# Reshaping an antibody against the SUI1 homolog

Our target is the eukaryotic protein translation factor SUI1 homolog: MVDSDIQIPTSFDPFAEAEITDATGSTKEYVHIRIQQRNGRKSLTTVQGLKKELSYDKILKDLKKALCCNGTVVNDKELGKVIQLQGDQRKNVSTFIVQAGIVKKDQIKVHNF

We start from this antibody Fv, with VH and VL each numbered sequentially: VH: QVQLQESGPGLVKPSETLSLTCTVSGFSDDIYRYHWVRQAPGKGLEWLGVIRDDGETHYNTPFTSRLTISVDTSKNQFSLKLSSVTAADTAVYYCARPSYSDPHHWGQGTLVTVSS VL: EIVLTQSPDFQSVTPKEKVTITCRASQSVLILMHWYQQKPDQSPKLLIKHADDLESGIPSRFSGSGSGTDFTLTINSLEAEDAATYYCQQPFTDQRTFGQGTKLEIK

Modelled complex:
């Protein structure tokens, strides 16, 4: 049973991310994969910035199957929908969403703590 | 409503370059990867390579020295060139467009015969 | 390179029977496994993506299962039009690979 009281910590700073401007001056949007070490608990992986048109429920179902982990979709007022997975799934999630065709490889940023 | 159509010469002489084009119509998603797959008569499917919308390519290892895949986004086309062909390259060539959210699409295939 | 080994290579089957085809990957592909049906002189047709997701328009008698290295395609009540060659295919690595194919014929 997955508890839905998990919250995004205040140390999560979206302004620390560098914006990338291409030759035309437009800003590229990224999918951010982060890890959070919870106090006295296992790690939590977050996936933020997937396109709104995607079925987050289908993607979550596929990730939980593929990675044999618990997870949930959190609807954050500022960040939108965020997928949360138990454990350090950064590499596995990156591989899955790129190879499944959900995200381009050059649009993923994998963050350390 | 996405449709893929292969085109090119059906007969190529040994040692020459096989050149095919895949034309895409009804294009609707914002992330695409285009694949070439071939099938020799009576044999299984063989993946040749892929090109992404950013131009990045990956080729099946035996073909890396002979194969070029390119895209012309202005014409919604992508192309296959296979150099130094032999009779072993006789096959039906398919272009394909897999997707996570949308149905996979395949062209109807075009037979290319390598013969003197 | 990930090698996909299908079993069996060939099977002659009676209509209404349950048919099971297996695909074994040489290393884990998570759930990134597709199944294709190909009838003579036709393009391959996607049946199942991501191990168990039935493609739109495919009859419900087709189902898939598995993860990691072992995958199964099942046809629960075979119909005559299901005579075809079936391929598994992994998109887990950039170098995609297909299984060698399983040919089903109707008795």
């Amino acid at each position: 049973m997955v508890d839905s009281d998990i919250q995004i910590p205040t140390s999560f700073d979206p302004f620390a991310e560098a914006e990338i401007t291409d030759a035309t001056g437009s800003t590229k949007e990224y999918v951010h994969i982060r890890i959070q070490q919870r106090n006295g608990r296992k790690s939590l992986t977050t996936v933020q910035g997937l396109k709104k048109e995607l079925s987050y429920d289908k993607i979550l179902k596929d990730l939980k199957k593929a990675l044999c982990c618990n997870g949930t979709v959190v609807n954050d007022k500022e960040l939108g929908k965020v997928i949360q997975l138990q454990g350090d799934q950064r590499k596995n999630v990156s591989t899955f969403i790129v190879q499944a065709g959900i995200v381009k490889k050059d649009q993923i940023k994998v963050h350390n703590f | 409503q996405v449709q893929l159509q292969e085109s090119g010469p059906g007969l190529v002489k040994p040692s020459e370059t096989l050149s095919l084009t895949c034309t895409v119509s009804g294009f609707s998603d914002d992330i695409y990867r285009y694949h070439w797959v071939r099938q020799a008569p009576g044999k299984g499917l063989e993946w040749l390579g892929v090109i992404r919308d950013d131009g990045e390519t990956h080729y099946n290892t035996p073909f890396t020295s002979r194969l070029t895949i390119s895209v012309d986004t202005s014409k919604n086309q992508f192309s296959l060139k296979l150099s130094s062909v032999t009779a072993a390259d006789t096959a039906v060539y398919y272009c394909a467009r897999p997707s996570y959210s949308d149905p996979h699409h395949w062209g109807q295939g075009t037979l290319v015969t390598v013969s003197s | 390179e990930i090698v996909l080994t299908q079993s069996p290579d060939f099977q002659s089957v009676t209509p209404k029977e349950k048919v099971t085809i297996t695909c074994r990957a040489s290393q884990s592909v998570l759930i990134l496994m597709h199944w294709y049906q190909q009838k003579p002189d036709q393009s391959p047709k996607l049946l199942i993506k991501h191990a168990d997701d039935l493609e739109s328009g495919i009859p419900s008698r087709f189902s898939g299962s598995g993860s990691g290295t072992d995958f199964t395609l099942t046809i629960n009540s075979l119909e005559a039009e299901d005579a075809a060659t079936y391929y598994c295919q992994q998109p887990f690595t950039d170098q995609r690979t297909f299984g060698q194919g399983t040919k089903l014929e109707i008795k």

Every structure and outcome here is computed, and none is measured.

## Trial 1: VH Y100L/VL D53H

We begin with VH Y100L/VL D53H, which ranks lower than the starting design. VH Y100, in CDR-H3, rests against target I59, A100 and I102 and hydrogen-bonds to target D62. VL D53, in CDR-L2, forms a salt bridge with target K58, although it also lies near the acidic D62. The variant cannot be placed reliably, so we can only infer that losing the ring, the hydroxyl or the salt bridge is costly.

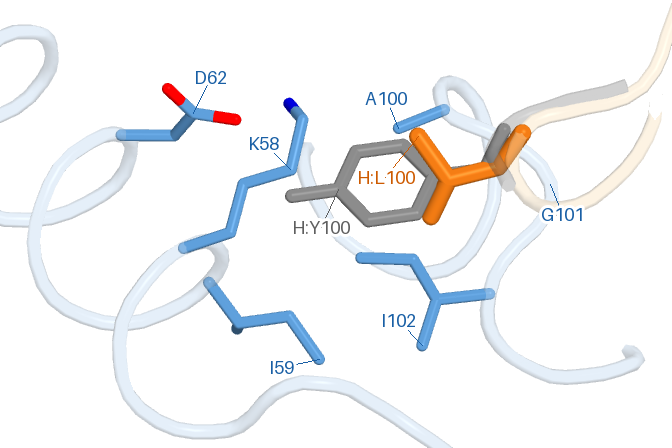
VH Y100L, overlaid on the earlier pose, with the old side chain gray, the new one orange and target K58, I59, D62 and A100 to I102 blue. In every panel, a dashed line is a polar contact in that particular model; some don't hold up in repeat predictions, and the text doesn't count them.

## Trial 2: VH Y100F/VL R96L

VH Y100F/VL R96L is less likely to bind, by the model. Phenylalanine keeps the ring but lacks the hydroxyl for target D62, and leucine cannot reproduce the hydrogen bond from VL R96, in CDR-L3, to target Q99. Either loss could matter, and the pose is again uncertain.

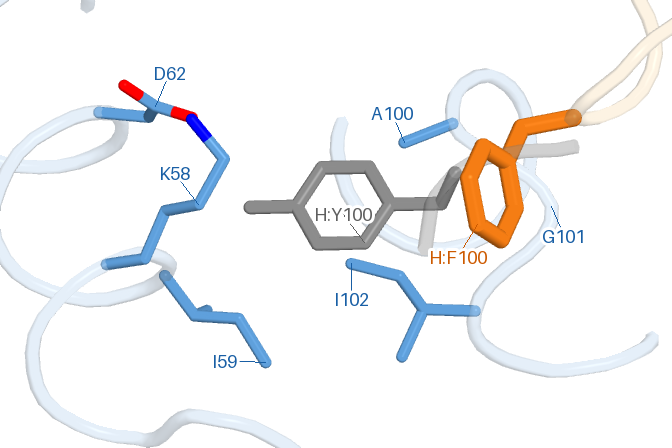
VH Y100F beside target K58, I59, D62 and A100 to I102.

## Trial 3: VL H50Y/D94T

With VL H50Y/D94T, the design ranks lower. VL H50, in CDR-L2, only grazes target K58, D62, K65 and A100, while VL D94, in CDR-L3, hydrogen-bonds to target Q99. A larger ring may fit poorly, or the acid may be missed, but we have no dependable pose to tell us.

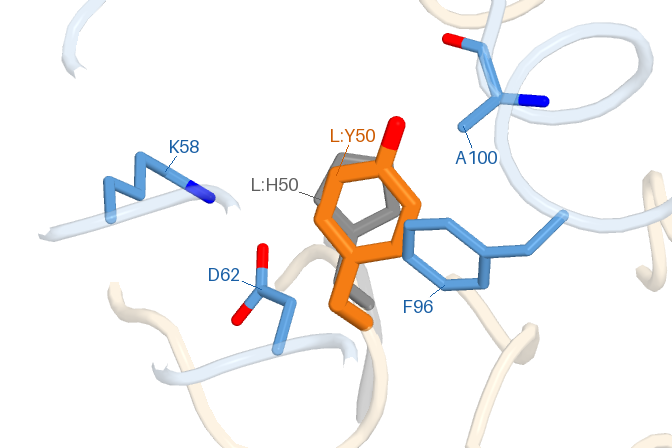
VL H50Y, overlaid on the earlier pose, near target K58, D62, F96 and A100.

## Trial 4: VL P91F

Next comes VL P91F, and it ranks higher. The proline in CDR-L3 hardly reaches target Q99, whereas phenylalanine lies against it. The broad ring plausibly fills space that proline leaves open. This variant becomes the running best.

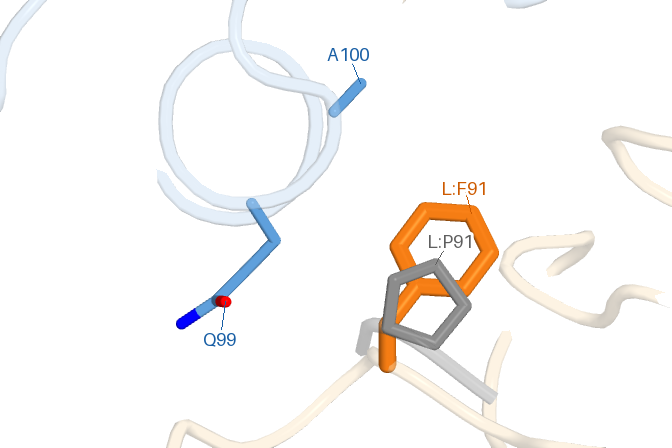
VL P91F next to target Q99 and A100.

## Trial 5: VH R33V/VL L30Y

VH R33V/VL L30Y is far less likely to bind, by the model. VH R33, in CDR-H1, hydrogen-bonds to the backbone of target V98, which a valine side chain cannot do. VL L30, in CDR-L1, nestles against target L67 and N92, where tyrosine may be too large. Without a trustworthy pose, both explanations remain guesses.

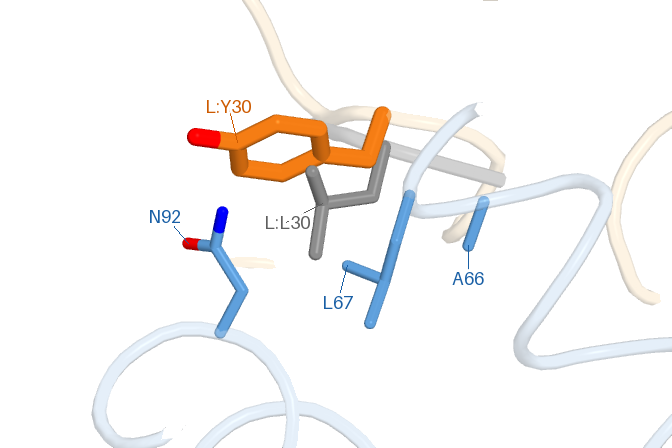
VL L30Y, overlaid on the earlier pose, with target A66, L67 and N92.

## Trial 6: VH I31V

VH I31V ranks about level with the running best. Both side chains at this CDR-H1 position touch target G101, V103 and K104, so the extra carbon of isoleucine seems to add little. We keep isoleucine.

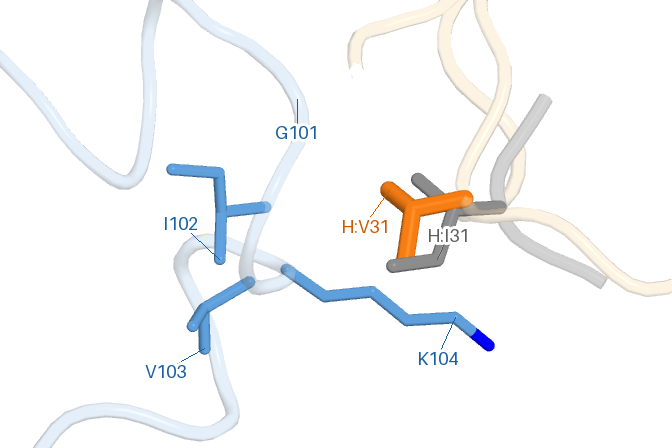
VH I31V against target G101 to K104.

## Trial 7: VH I31E/D54T

VH I31E/D54T leaves the ranking essentially unchanged. Glutamate gives up packing against target G101 and V103, stays against K104 and gains a salt bridge to target K51, which may be an even trade. VH position 54, in CDR-H2, only brushes target D106 with either side chain. Neither mutation is kept.

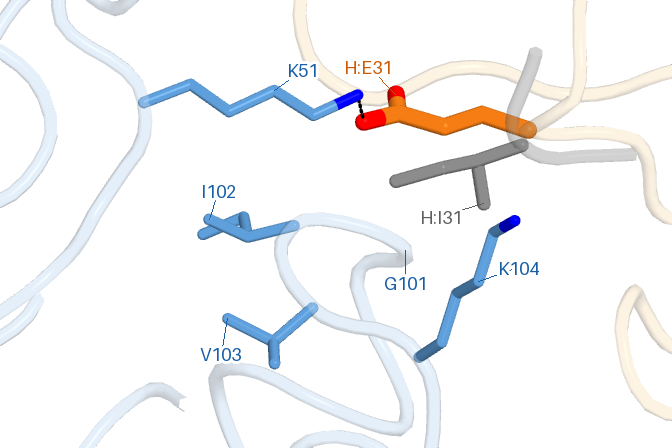
VH I31E with target K51 and G101 to K104.

## Trial 8: VH R52Y

By the model, VH R52Y is more likely to bind. The arginine in CDR-H2 merely skims target V98 and Q99. Tyrosine settles against target K105, and VL D94 gains a salt bridge to that same lysine. A neutral ring probably suits this spot because it can cover the lysine's hydrocarbon stem without repelling its charge. We carry VH R52Y forward.

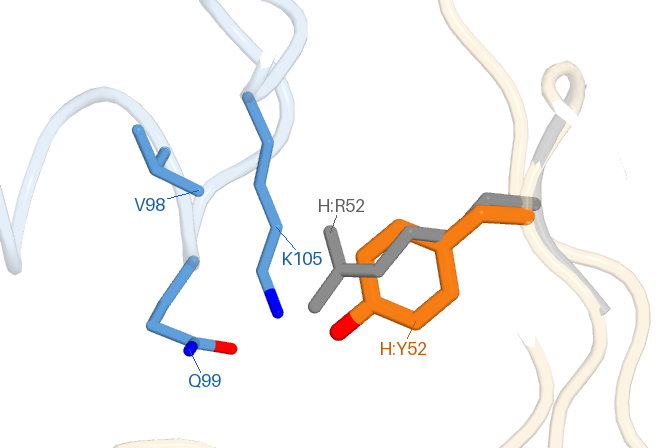
VH R52Y among target V98, Q99 and K105.

## Trial 9: VL I31K/R96D

VL I31K/R96D ranks far lower. VL I31, in CDR-L1, sits against the target's helices at D62, K65, A66 and F96, so lysine would bring charge into a packed site beside another lysine. Aspartate, meanwhile, may forfeit the hydrogen bond from VL R96 to target Q99. No reliable pose emerges, and we cannot separate the effects.

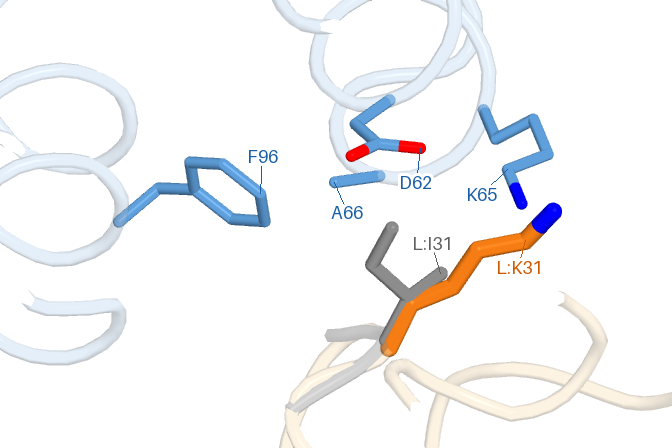
VL I31K, overlaid on the earlier pose, facing target D62, K65, A66 and F96.

## Trial 10: VL D94S

VL D94S on its own is far less likely to bind, by the model. The aspartate hydrogen-bonds to target Q99 and pairs with target K105. Serine, shorter and uncharged, retains only a glancing contact with Q99. That suggests the carboxylate is doing real work here.

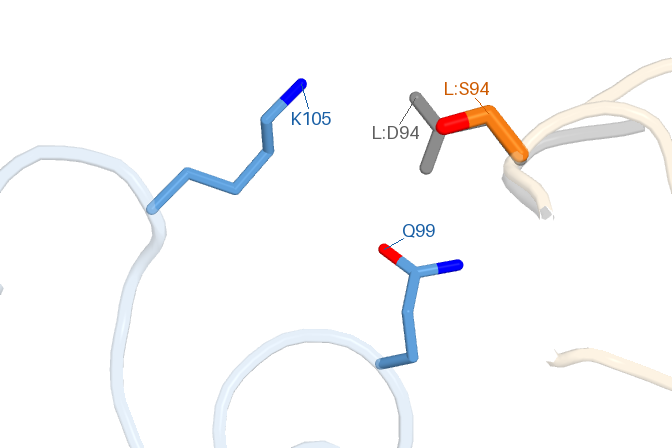
VL D94S with target Q99 and K105.

## Trial 11: VL H50W/T93G

Now take VL H50W/T93G, which ranks far lower. Locally, things look promising: tryptophan leans on target F96 and A100, and glycine, in CDR-L3, makes a backbone hydrogen bond to target Q99. Elsewhere, however, VH Y52 loses its packing against target K105, VH Y100 parts from target F96, and VL D94 loses its hydrogen bond to Q99. The added bulk or the more flexible loop may unsettle the wider interface.

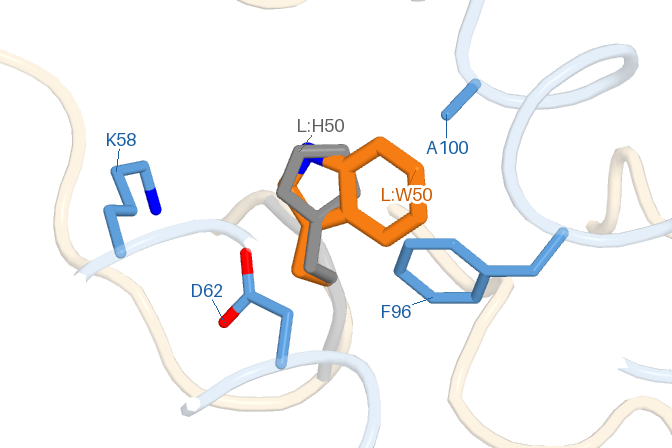
VL H50W near target K58, D62, F96 and A100.

## Trial 12: VH E56Q/H58Y

VH E56Q/H58Y ranks higher. These CDR-H2 positions trade roles at target K105: glutamine surrenders the glutamate's salt bridge, while tyrosine lies along a lysine that histidine scarcely reaches. VH D30 also gains a backbone hydrogen bond to target K104, and VL D53 no longer sits close to the like charge of target D62. Another ring on K105 may outweigh the lost bridge, but neither mutation is tested alone. Both join the running best.

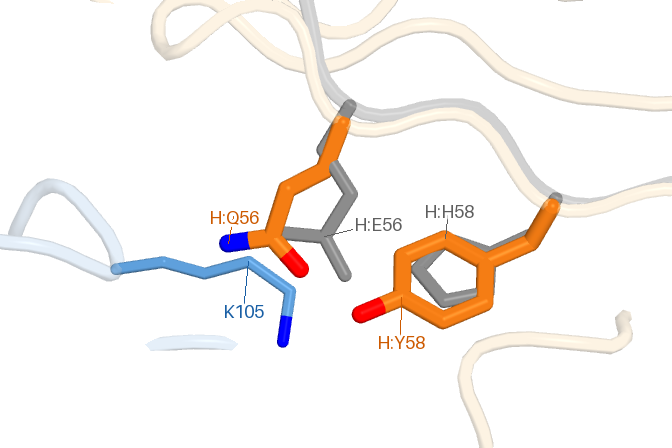
VH E56Q/H58Y around target K105.

## Trial 13: VH R33H

VH R33H makes the design less likely to bind, by the model. Arginine now hydrogen-bonds to the target backbone at V98 and V103, whereas histidine only grazes target Q99 and G101. VH D30 also loses its links to target K51 and K104, and VL F91 its backbone hydrogen bond to Q99. Histidine apparently lacks arginine's reach and arrangement of donors.

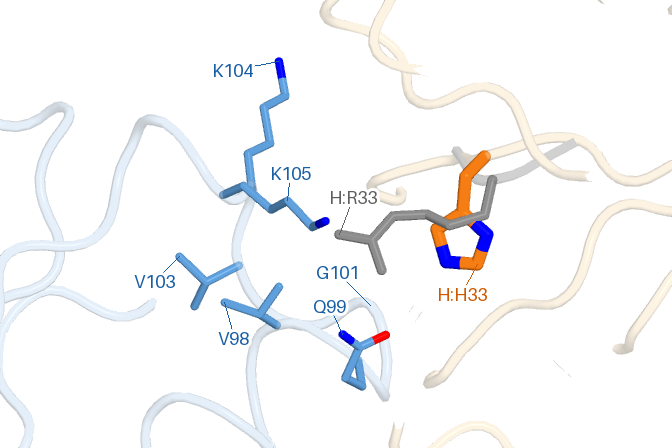
VH R33H beside target V98, Q99, G101 and V103 to K105.

## Trial 14: VL H50R/R96N

With VL H50R/R96N, the design ranks higher. Where histidine makes only light contact, arginine forms a salt bridge with target D62, despite lying near the positive target K58. VL R96 by now hardly touches target Q99, and asparagine makes no lasting contact. Backbone hydrogen bonds from VH D30 to target K104 and from VL F92 to Q99 disappear. The new bridge is a plausible source of the gain, though the pair shares the credit, and we keep both.

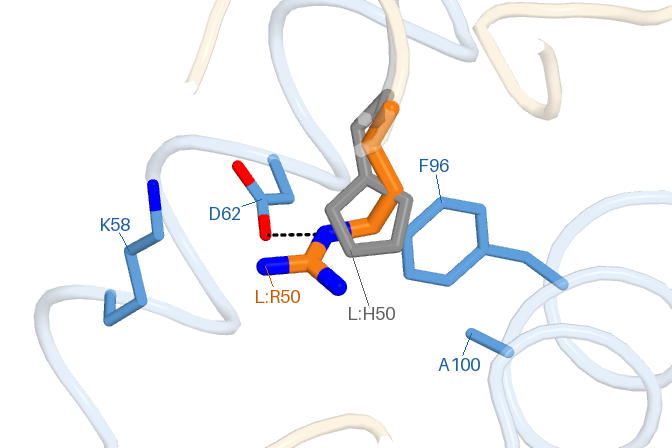
VL H50R with target K58, D62, F96 and A100.

## Trial 15: VH I31Y/R33L

VH I31Y/R33L ranks lower than the running best. Isoleucine's packing against target V103 and K104 goes, as do arginine's bonds to the target backbone, and neither replacement holds a steady contact. The binder shifts, bringing VH Y32 onto K104 and taking VL L32 off target A100. CDR-H1 seems to lose its footing, through either mutation or both.

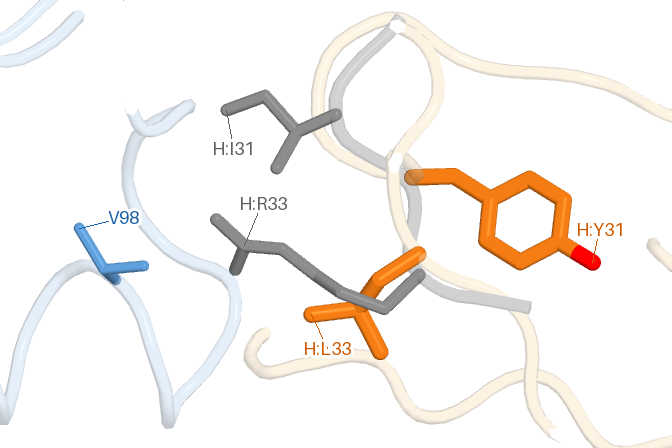
VH I31Y/R33L near target V98, with the old binder overlaid on the new pose.

## Trial 16: VH Y100A

By the model, VH Y100A is far less likely to bind. Tyrosine spans target K58, I59, A100 and I102 and hydrogen-bonds to target D62, while alanine manages only to touch target G101. New contacts from VH I31 to G101 and from VH R33 to the backbone of target Q99 do not compensate. A methyl group presumably leaves this largely hydrophobic patch uncovered.

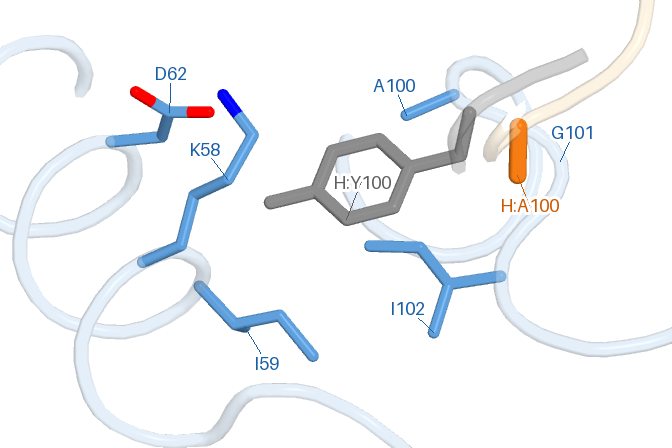
VH Y100A amid target K58, I59, D62 and A100 to I102.

## Trial 17: VL T93L

VL T93L ranks far lower. With threonine, this position makes a backbone hydrogen bond to target Q99; with leucine, it just brushes that residue. Threonine may help shape CDR-L3, but the contacts alone do not explain so large a drop.

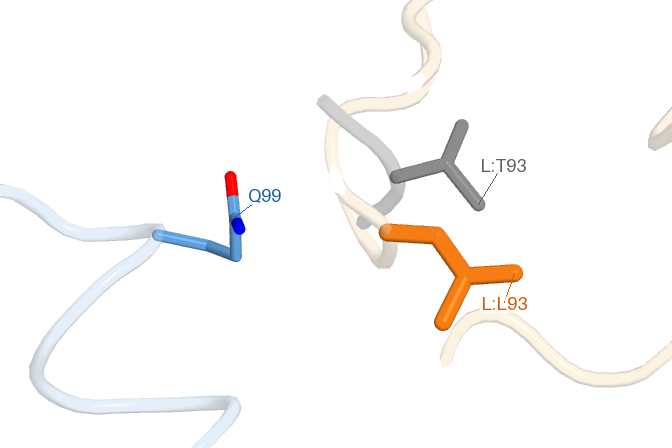
VL T93L next to target Q99.

## Trial 18: VH R33Q/VL D94N

VH R33Q/VL D94N is less likely to bind, by the model. Glutamine still hydrogen-bonds to the target backbone, but at V98 and Q99 instead of V98 and V103. Asparagine resembles aspartate in shape yet loses the salt bridge to target K105, and VL L32 slips off target A100. Removing either charge could account for the result.

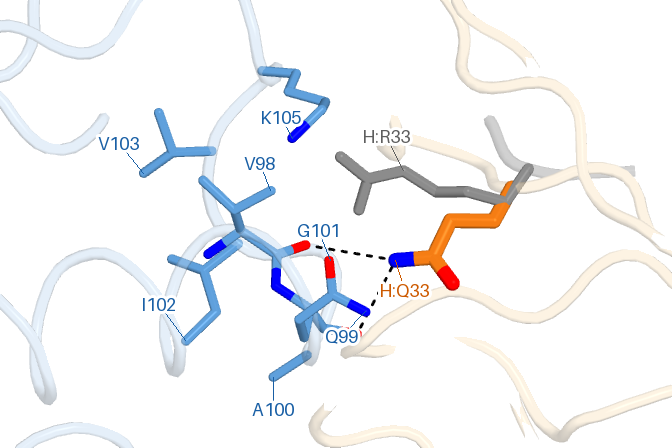
VH R33Q with target V98 to V103 and K105.

## VH R52Y/E56Q/H58Y with VL H50R/P91F/R96N

The overall best is the design from trial 14, carrying VH R52Y/E56Q/H58Y and VL H50R/P91F/R96N. It ranks far higher than the start, and its interface is predicted with confidence.

Here is its sequence: VH: QVQLQESGPGLVKPSETLSLTCTVSGFSDDIYRYHWVRQAPGKGLEWLGVIYDDGQTYYNTPFTSRLTISVDTSKNQFSLKLSSVTAADTAVYYCARPSYSDPHHWGQGTLVTVSS VL: EIVLTQSPDFQSVTPKEKVTITCRASQSVLILMHWYQQKPDQSPKLLIKRADDLESGIPSRFSGSGSGTDFTLTINSLEAEDAATYYCQQFFTDQNTFGQGTKLEIK

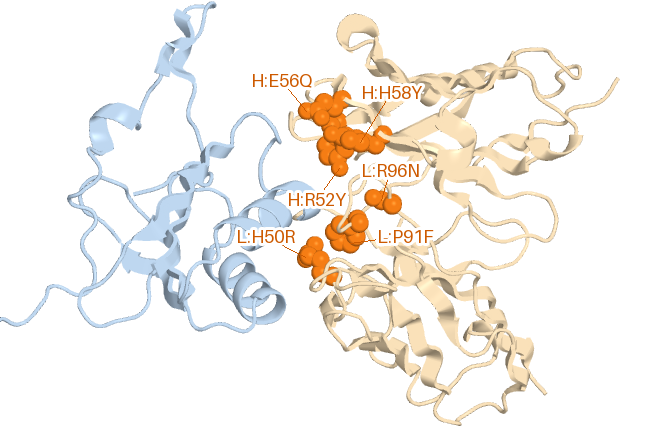
The whole final complex, with the target pale blue, the binder pale orange and the side chains that differ from the start as orange spheres.

So what does this target want from a binder? Along its helices, the predictions favor hydrophobic packing edged with complementary charge. Tyrosine at VH 100 covers the patch around target I59 and I102 while bonding to target D62. VL I31 and L32 meet target F96, and VL R50 and D52 pair with target D62 and K65, respectively.

Around target Q99, they favor phenylalanine at VL 91 and threonine at VL 93, with arginine at VH 33 reaching the nearby target backbone. At target K105, they favor aromatic rings with an acid alongside: tyrosines at VH 52 and 58, and aspartate at VL 94. VH 31 is more forgiving, accepting valine and, in a paired change, glutamate.

The predictions argue most directly against shrinking VH Y100, replacing VH R33, neutralizing VL D94 or putting leucine at VL 93. Larger rings at VL 50, tyrosine at VL 30 and lysine at VL 31 also look unfavorable, though we see each only alongside another mutation.